Substitutions in an antibody Fv directed at histidinol-phosphate transaminase

The target is histidinol-phosphate transaminase from Actinomycetota: MEARVARIAEERGRVAAALRDLPVDSWPSDANFILFRPRDRAADEVWGALLTHSVLIRNCADWDGLRGCLRVTIGTAEENDRFLHALKESL

The starting Fv, numbered sequentially along each chain, is: VH: QVQLVQSGAEVKKPGASVKVSCKAFGYNFTNYSSHWVRQAPGQGLEWVGWIMPKVIIARYAQKFQGRVTMTRDTSISTAYMELSRLRSDDTAVYYCARKGVRRPSYQLSWGQGTMVTVSS VL: DIQMTQSPSSVSASVGDRVTIACQASQYIGTDLNWYQQRPGKAPQLLIYAASKLQSGVPSRFSGSGSGTDFTLTINSLQPEDFATYYCQQTLNTQRTFGGGTKLEIK

The predicted pose of the binder on its target:
Amino acid sequence: MEARVARIAEERGRVAAALRDLPVDSWPSDANFILFRPRDRAADEVWGALLTHSVLIRNCADWDGLRGCLRVTIGTAEENDRFLHALKESL
Amino acid sequence: QVQLVQSGAEVKKPGASVKVSCKAFGYNFTNYSSHWVRQAPGQGLEWVGWIMPKVIIARYAQKFQGRVTMTRDTSISTAYMELSRLRSDDTAVYYCARKGVRRPSYQLSWGQGTMVTVSS
Amino acid sequence: DIQMTQSPSSVSASVGDRVTIACQASQYIGTDLNWYQQRPGKAPQLLIYAASKLQSGVPSRFSGSGSGTDFTLTINSLQPEDFATYYCQQTLNTQRTFGGGTKLEIK
């Protein structure tokens, strides 16, 4: 449904913008997720810190071609806000 | 300031296991991860693994996968590293280190080290 | 597996000298690189994280630089307490590999 696709794209844009203000590298995405790489901490330490905030994302840090990366799936605005708040405390 | 106190020196035979403890004083242990690093006599540092204190998640260096288990007991603020099927090249000082979970601004604190000697 | 090569393996220098220690990764690690100081008989201490960021309480004569695969620790105006072994460590992935170390001896 085009309304759901538009909502995902809007939230993806909002999360991507928020990531630009954080000490991470991130890449453009047309998918329902964003890849990012923390600059100041090891990715699996950031991933573990997010878990202590009850935020679970995909740890891609040891994947071929994605070393040091984490992957967040774009959810609802509330879920994305929880992710961004937790990430700020985890970097 | 946080103080980490490790269990005392151990002498083991090949094939045995050793369990080293690392007790934290002064702060809530659940807010820190525990890293383990070893150093054979006259040699460099070697990362063994880490465990999150609040969740059941541990990660180990590939060299130790299948022989090391890292655990914790939050009721006594203690992390453990157990190494099984010991061999002579496991002889080393084993250090625990505490690292802040939420932000890197927490100071890294180290235990005093535990000498583990593996000899026949 | 990411290998970390330090050079030199040892260096002798005088108080007041500038000392440079190199660390090279076998593959790209961005800025995911720590430097540690270890005095004889003591646990290591973190000096530099994220290649160039000085840990709290570390004197400003220590600095780190580099990215990608080539990294440098510099000690300006060497002091007697800087006698130690220095290690780099990659933190890009789970293996968190250390370099072989550089022993700094003060003449």

All structures and changes in binding described here come from computation, not measurement.

The first variant, light R96L, replaces a CDR-L3 arginine that forms salt bridges with target Asp44 and Glu45. Introducing it greatly lowers the predicted affinity. The variant cannot be placed reliably on the target, probably because leucine leaves two adjacent carboxylates without this positive partner. The starting design remains the template.

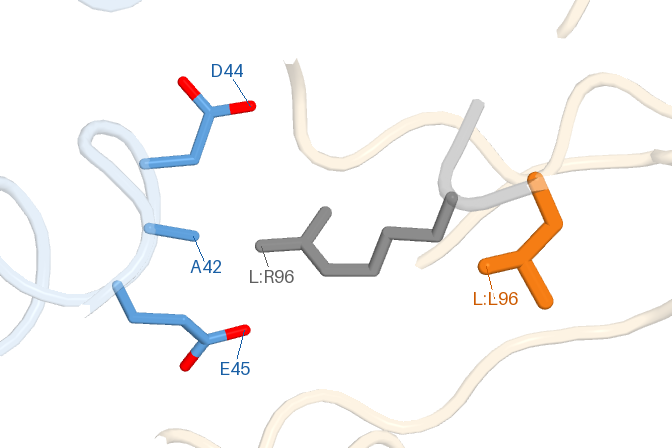
Light R96L near target Ala42, Asp44 and Glu45, with the old side chain gray, the new one orange and target residues blue. Dashes in these pictures mark polar contacts in a single prediction; the description keeps to bonds found in a majority of the models.

Heavy R103H + light L92W alters two contacts: heavy Arg103 forms a salt bridge with target Glu89, and light Leu92 rests against target Arg67. The predicted effect is much weaker binding. No dependable binding mode emerges, and either the lost charge or the added bulk could be responsible.

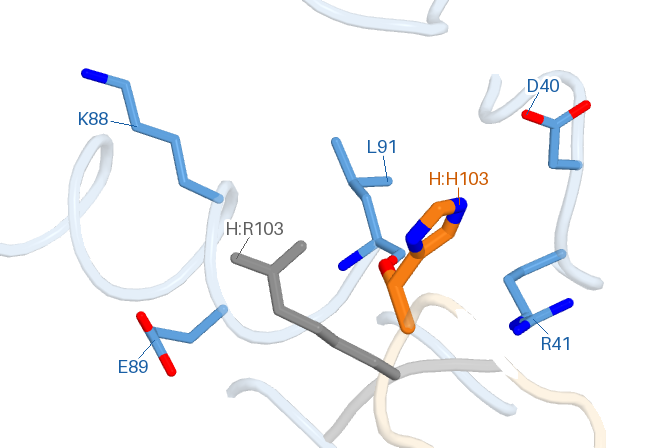
Heavy R103H near target Asp40, Arg41, Lys88, Glu89 and Leu91.

Heavy R103Y changes only the CDR-H3 arginine paired with target Glu89. Given this substitution, the model expects sharply diminished binding. The complex is left unresolved, suggesting that an aromatic ring cannot supply the charge and flexible reach of arginine.

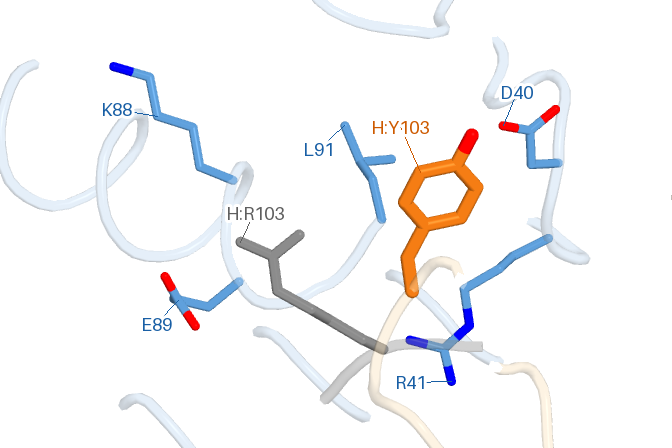
Heavy R103Y, laid onto the template's pose, near target Arg41, Lys88, Glu89 and Leu91.

Light L92F replaces the leucine lying against target Arg67. Introducing phenylalanine lowers the predicted affinity. Its contacts cannot be assigned with confidence, but a rigid ring may fit this site poorly.

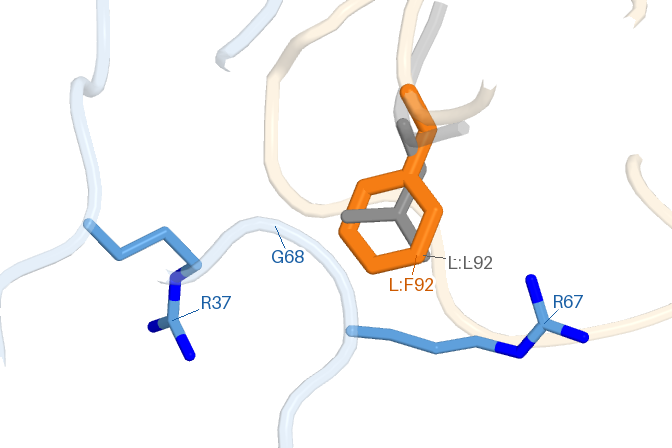
Light L92F near target Arg37, Arg67 and Gly68.

Light Y28V shortens a CDR-L1 residue that grazes target Arg37. Binding is predicted to be neither stronger nor weaker. Valine makes no persistent contact, so the tyrosine appears to contribute little. The template is unchanged.

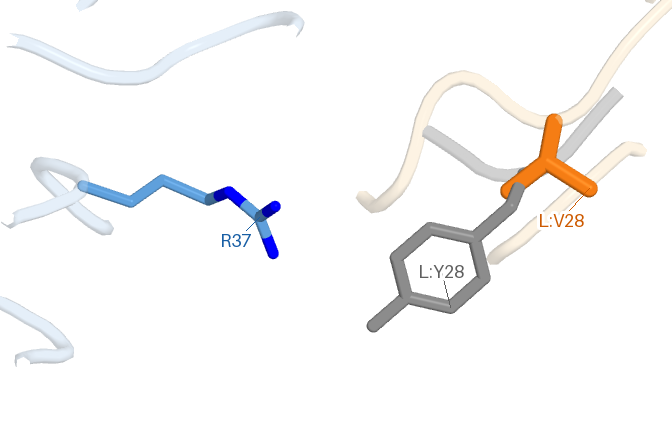
Light Y28V near target Arg37.

Light G30N adds a side chain in CDR-L1, where glycine has no lasting contact with the target. Given G30N, the model expects improved binding. Asparagine lies against target Arg37, plausibly filling unused space with a polar group suited to a charged surface. This variant becomes the template.

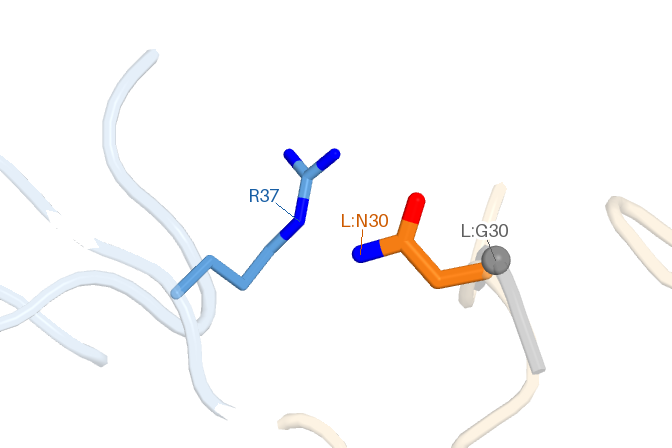
Light G30N near target Arg37.

Light N30D turns the asparagine touching target Arg37 into an acid. Introducing it lowers the predicted affinity. No reliable complex is obtained to explain why, although aspartate might seem a natural partner for arginine. One possibility is that the carboxylate costs more to desolvate than it recovers here.

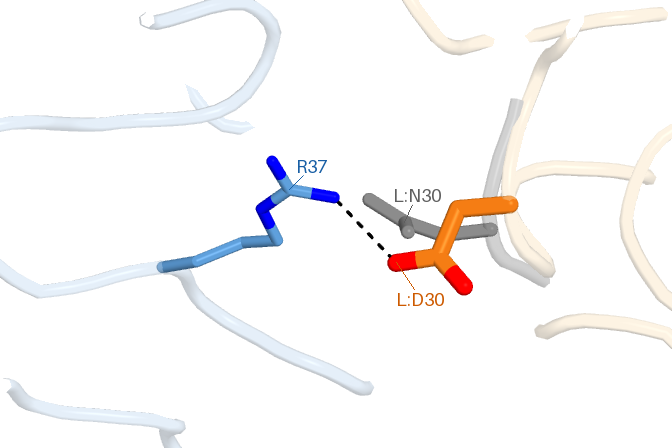
Light N30D near target Arg37.

Light R96N replaces the arginine that, in the current template, pairs with target Asp44. The expected effect is far weaker binding. The variant finds no well-defined position on the target, which suggests that a short, neutral polar group replaces the salt bridge no better than leucine does.

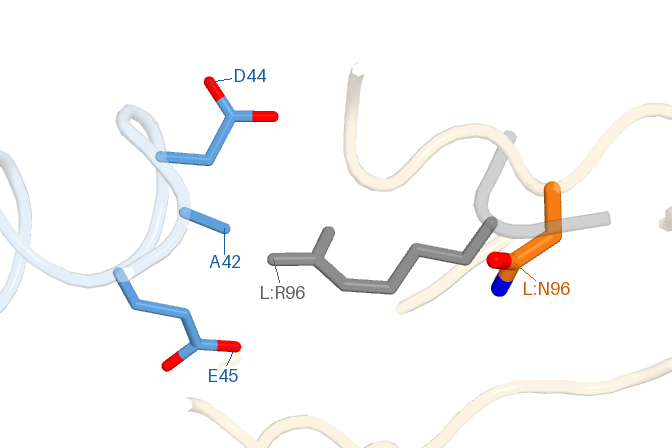
Light R96N near target Ala42, Asp44 and Glu45.

Light L92Y puts tyrosine in place of the leucine beside target Arg67. The model expects diminished binding. Tyrosine still touches Arg67, and heavy Arg103 gains a hydrogen bond to the backbone of target Lys88. However, hydrogen bonds from light Gln27 to target Arg67 and from heavy Tyr106 to target Arg41 disappear. Taken with L92F, this suggests that a ring here disturbs the surrounding fit.

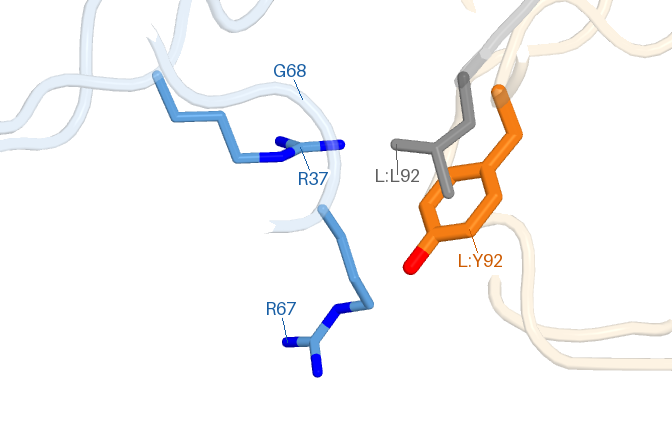
Light L92Y near target Arg37, Arg67 and Gly68.

Light N30Q + R96S lengthens the amide touching target Arg37 and replaces the arginine paired with target Asp44. Introducing both greatly lowers the predicted affinity, and the binding mode becomes uncertain. Earlier substitutions of light Arg96 make its removal the probable cause, while the effect of N30Q cannot be separated.

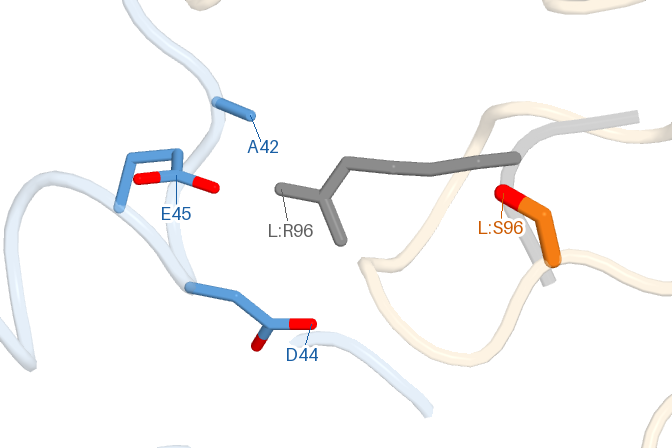
Light R96S near target Ala42, Asp44 and Glu45.

Heavy S33F + V101L enlarges two side chains. Ser33 in CDR-H1 has no stable contact, while Val101 in CDR-H3 touches target Ala49 and Thr52 and hydrogen-bonds through its backbone to target Arg41. The predicted effect is stronger binding. Phe33 meets target Glu45, Leu101 keeps the Ala49 and Thr52 contacts without the backbone bond, and heavy Arg103 gains a hydrogen bond to the backbone of target Lys88. Fuller coverage of the target helix may explain the gain, though neither substitution can be credited alone. Both enter the template.

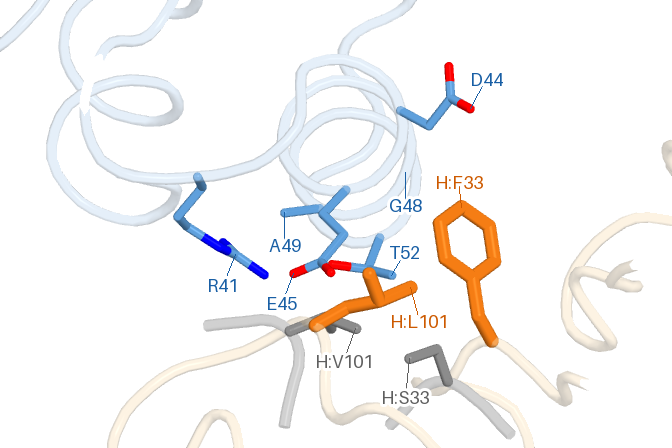
Heavy S33F + V101L near target Arg41, Glu45, Gly48, Ala49 and Thr52.

Heavy M52Y replaces the CDR-H2 methionine lying over target Gly48. Given M52Y, the model expects essentially unaltered binding. Tyrosine touches target Trp47, Gly48 and Leu51 and hydrogen-bonds to the Gly48 backbone, while target Thr52 gains contact with heavy Asn31 and loses it with heavy Leu101. The added contacts bring no evident benefit, and methionine stays.

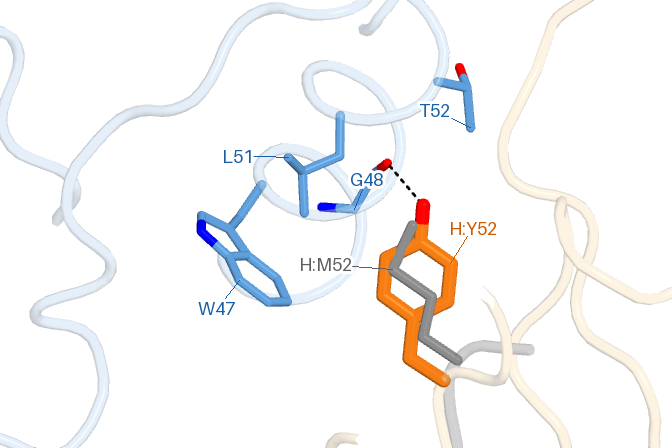
Heavy M52Y near target Trp47, Gly48, Leu51 and Thr52.

Heavy Y106R changes a CDR-H3 tyrosine that leans on target Arg41 and hydrogen-bonds to the backbone of target Leu91. Introducing arginine raises the predicted affinity. It keeps both contacts, and both it and heavy Arg103 gain hydrogen bonds to the backbone of target Glu89. Carbonyls exposed at the end of a helix suit positively charged donors, which may outweigh the repulsion now that heavy Arg106 and Lys99 lie close to target Arg41. This variant becomes the template.

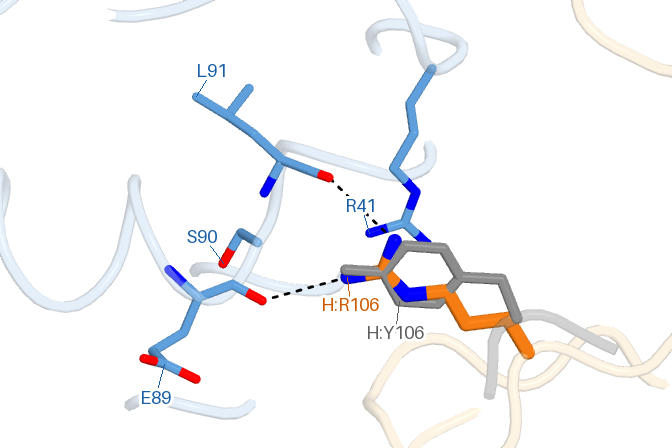
Heavy Y106R near target Arg41, Glu89, Ser90 and Leu91.

Light T91S removes a methyl group from a residue that brushes target Ala42. Binding is expected to stay about as strong. Serine makes the same marginal contact. Target Asp44 exchanges a hydrogen bond from light Thr94 for one from heavy Trp50, and light Asn30 leaves target Arg37. These shifts may roughly cancel, and the template keeps threonine.

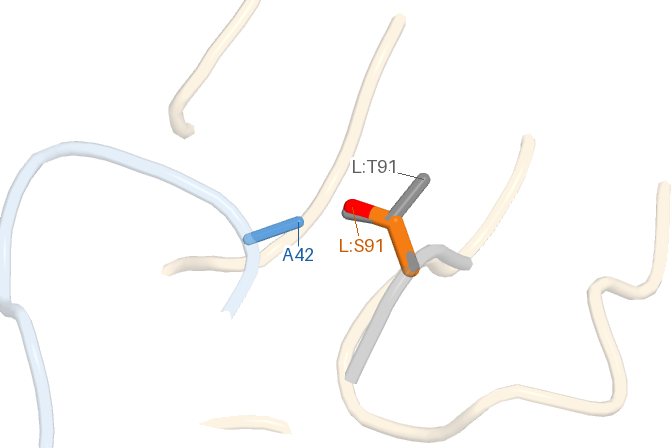
Light T91S near target Ala42.

Heavy K54L replaces a CDR-H2 lysine resting on target Thr52. The model expects little change in binding. Leucine preserves the contact, suggesting that it does not need a charge, although heavy Phe33 loses touch with target Gly48. The substitution is not carried forward.

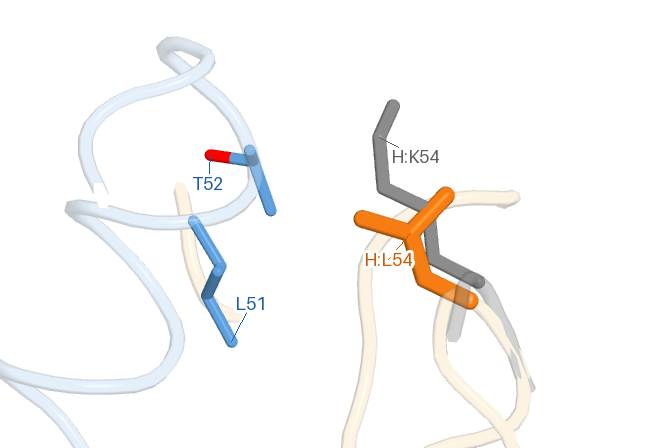
Heavy K54L near target Leu51 and Thr52.

Heavy L101W enlarges a leucine that now touches target Glu45, Gly48 and Ala49 and bonds through its backbone to target Arg41. Introducing tryptophan lowers the predicted affinity. The backbone bond persists, but the ring lies on target Ala49 and Thr52. Heavy Phe33 loses contact with target Asp44, and heavy Arg103 loses its bond to the backbone of target Glu89. The bulky indole seems to shift the interface, and new contacts by heavy His35, Trp50 and Arg59 apparently do not compensate.

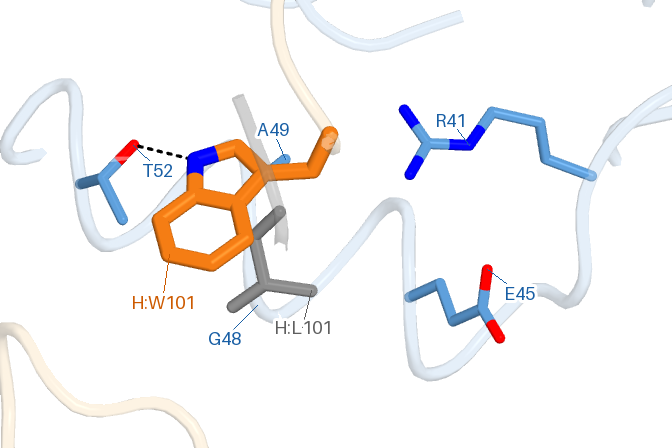
Heavy L101W near target Arg41, Glu45, Gly48, Ala49 and Thr52.

Heavy M52I places a branched side chain where methionine touches target Gly48 and Leu51. The computed effect is neither a gain nor a loss in binding. Isoleucine reaches only Gly48, and heavy Asn31 and Phe33 lose contacts. In possible compensation, heavy His35 and Trp50 hydrogen-bond to target Glu45 and Asp44, respectively, and heavy Val55 meets target Thr52. The template is retained.

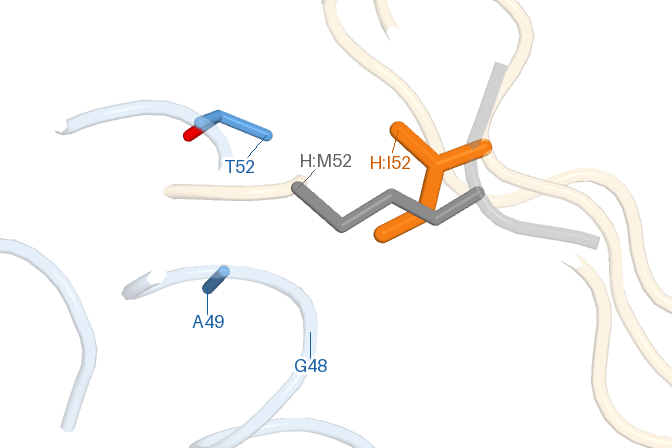
Heavy M52I, with the template laid onto the new pose, near target Gly48, Ala49 and Thr52.

Light L92Q replaces the leucine now touching target Arg67 and Gly68. Given L92Q, the model expects roughly unaltered binding. Glutamine lies along Arg67, hydrogen-bonds to it and makes a backbone-to-backbone bond with Gly68. Light Gln27 and Tyr28 also gain contacts with Arg67, but light Asn93 loses target Asp62 and light Thr94 loses target Asp44. The trade appears even, and leucine stays.

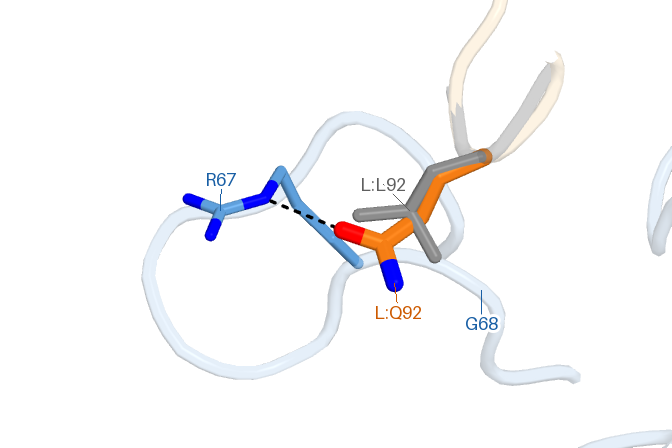
Light L92Q near target Arg67 and Gly68.

The best design overall carries heavy S33F + V101L + Y106R and light G30N. It is predicted to bind far better than the starting Fv, with moderate confidence in the modelled interface.

Its sequence is: VH: QVQLVQSGAEVKKPGASVKVSCKAFGYNFTNYFSHWVRQAPGQGLEWVGWIMPKVIIARYAQKFQGRVTMTRDTSISTAYMELSRLRSDDTAVYYCARKGLRRPSRQLSWGQGTMVTVSS VL: DIQMTQSPSSVSASVGDRVTIACQASQYINTDLNWYQQRPGKAPQLLIYAASKLQSGVPSRFSGSGSGTDFTLTINSLQPEDFATYYCQQTLNTQRTFGGGTKLEIK

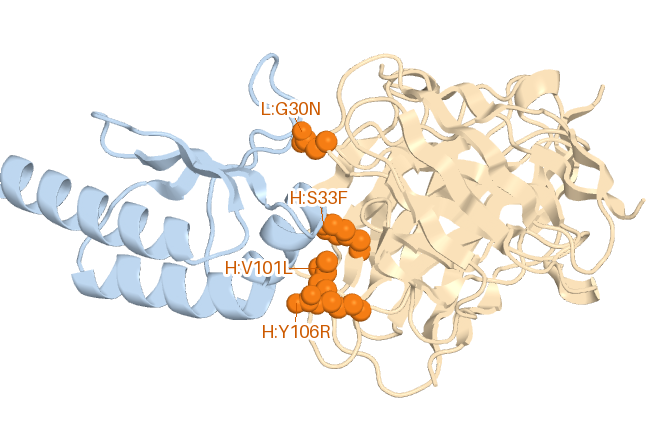
The final complex, with the target pale blue, the binder pale orange and side chains that differ from the start shown as orange spheres.

Against this target, the predictions favor arginine at three binder positions: light 96, facing target Asp44, and heavy 103 and 106, facing the helix end around target Glu89 and Leu91. Heavy Lys99 adds a salt bridge to target Glu45, though no variant tests it. Along the target helix from Asp44 to Thr52, heavy Phe33 and Leu101 are favored as a pair, while heavy 52 accepts methionine, tyrosine or isoleucine. Neutral asparagine suits light 30 beside target Arg37, and leucine or glutamine suits light 92 beside target Arg67. The substitutions tried at light 28, light 91 and heavy 54 make little predicted difference. The predictions argue against removing light Arg96 or heavy Arg103, and against aspartate at light 30, aromatic rings at light 92 and tryptophan at heavy 101.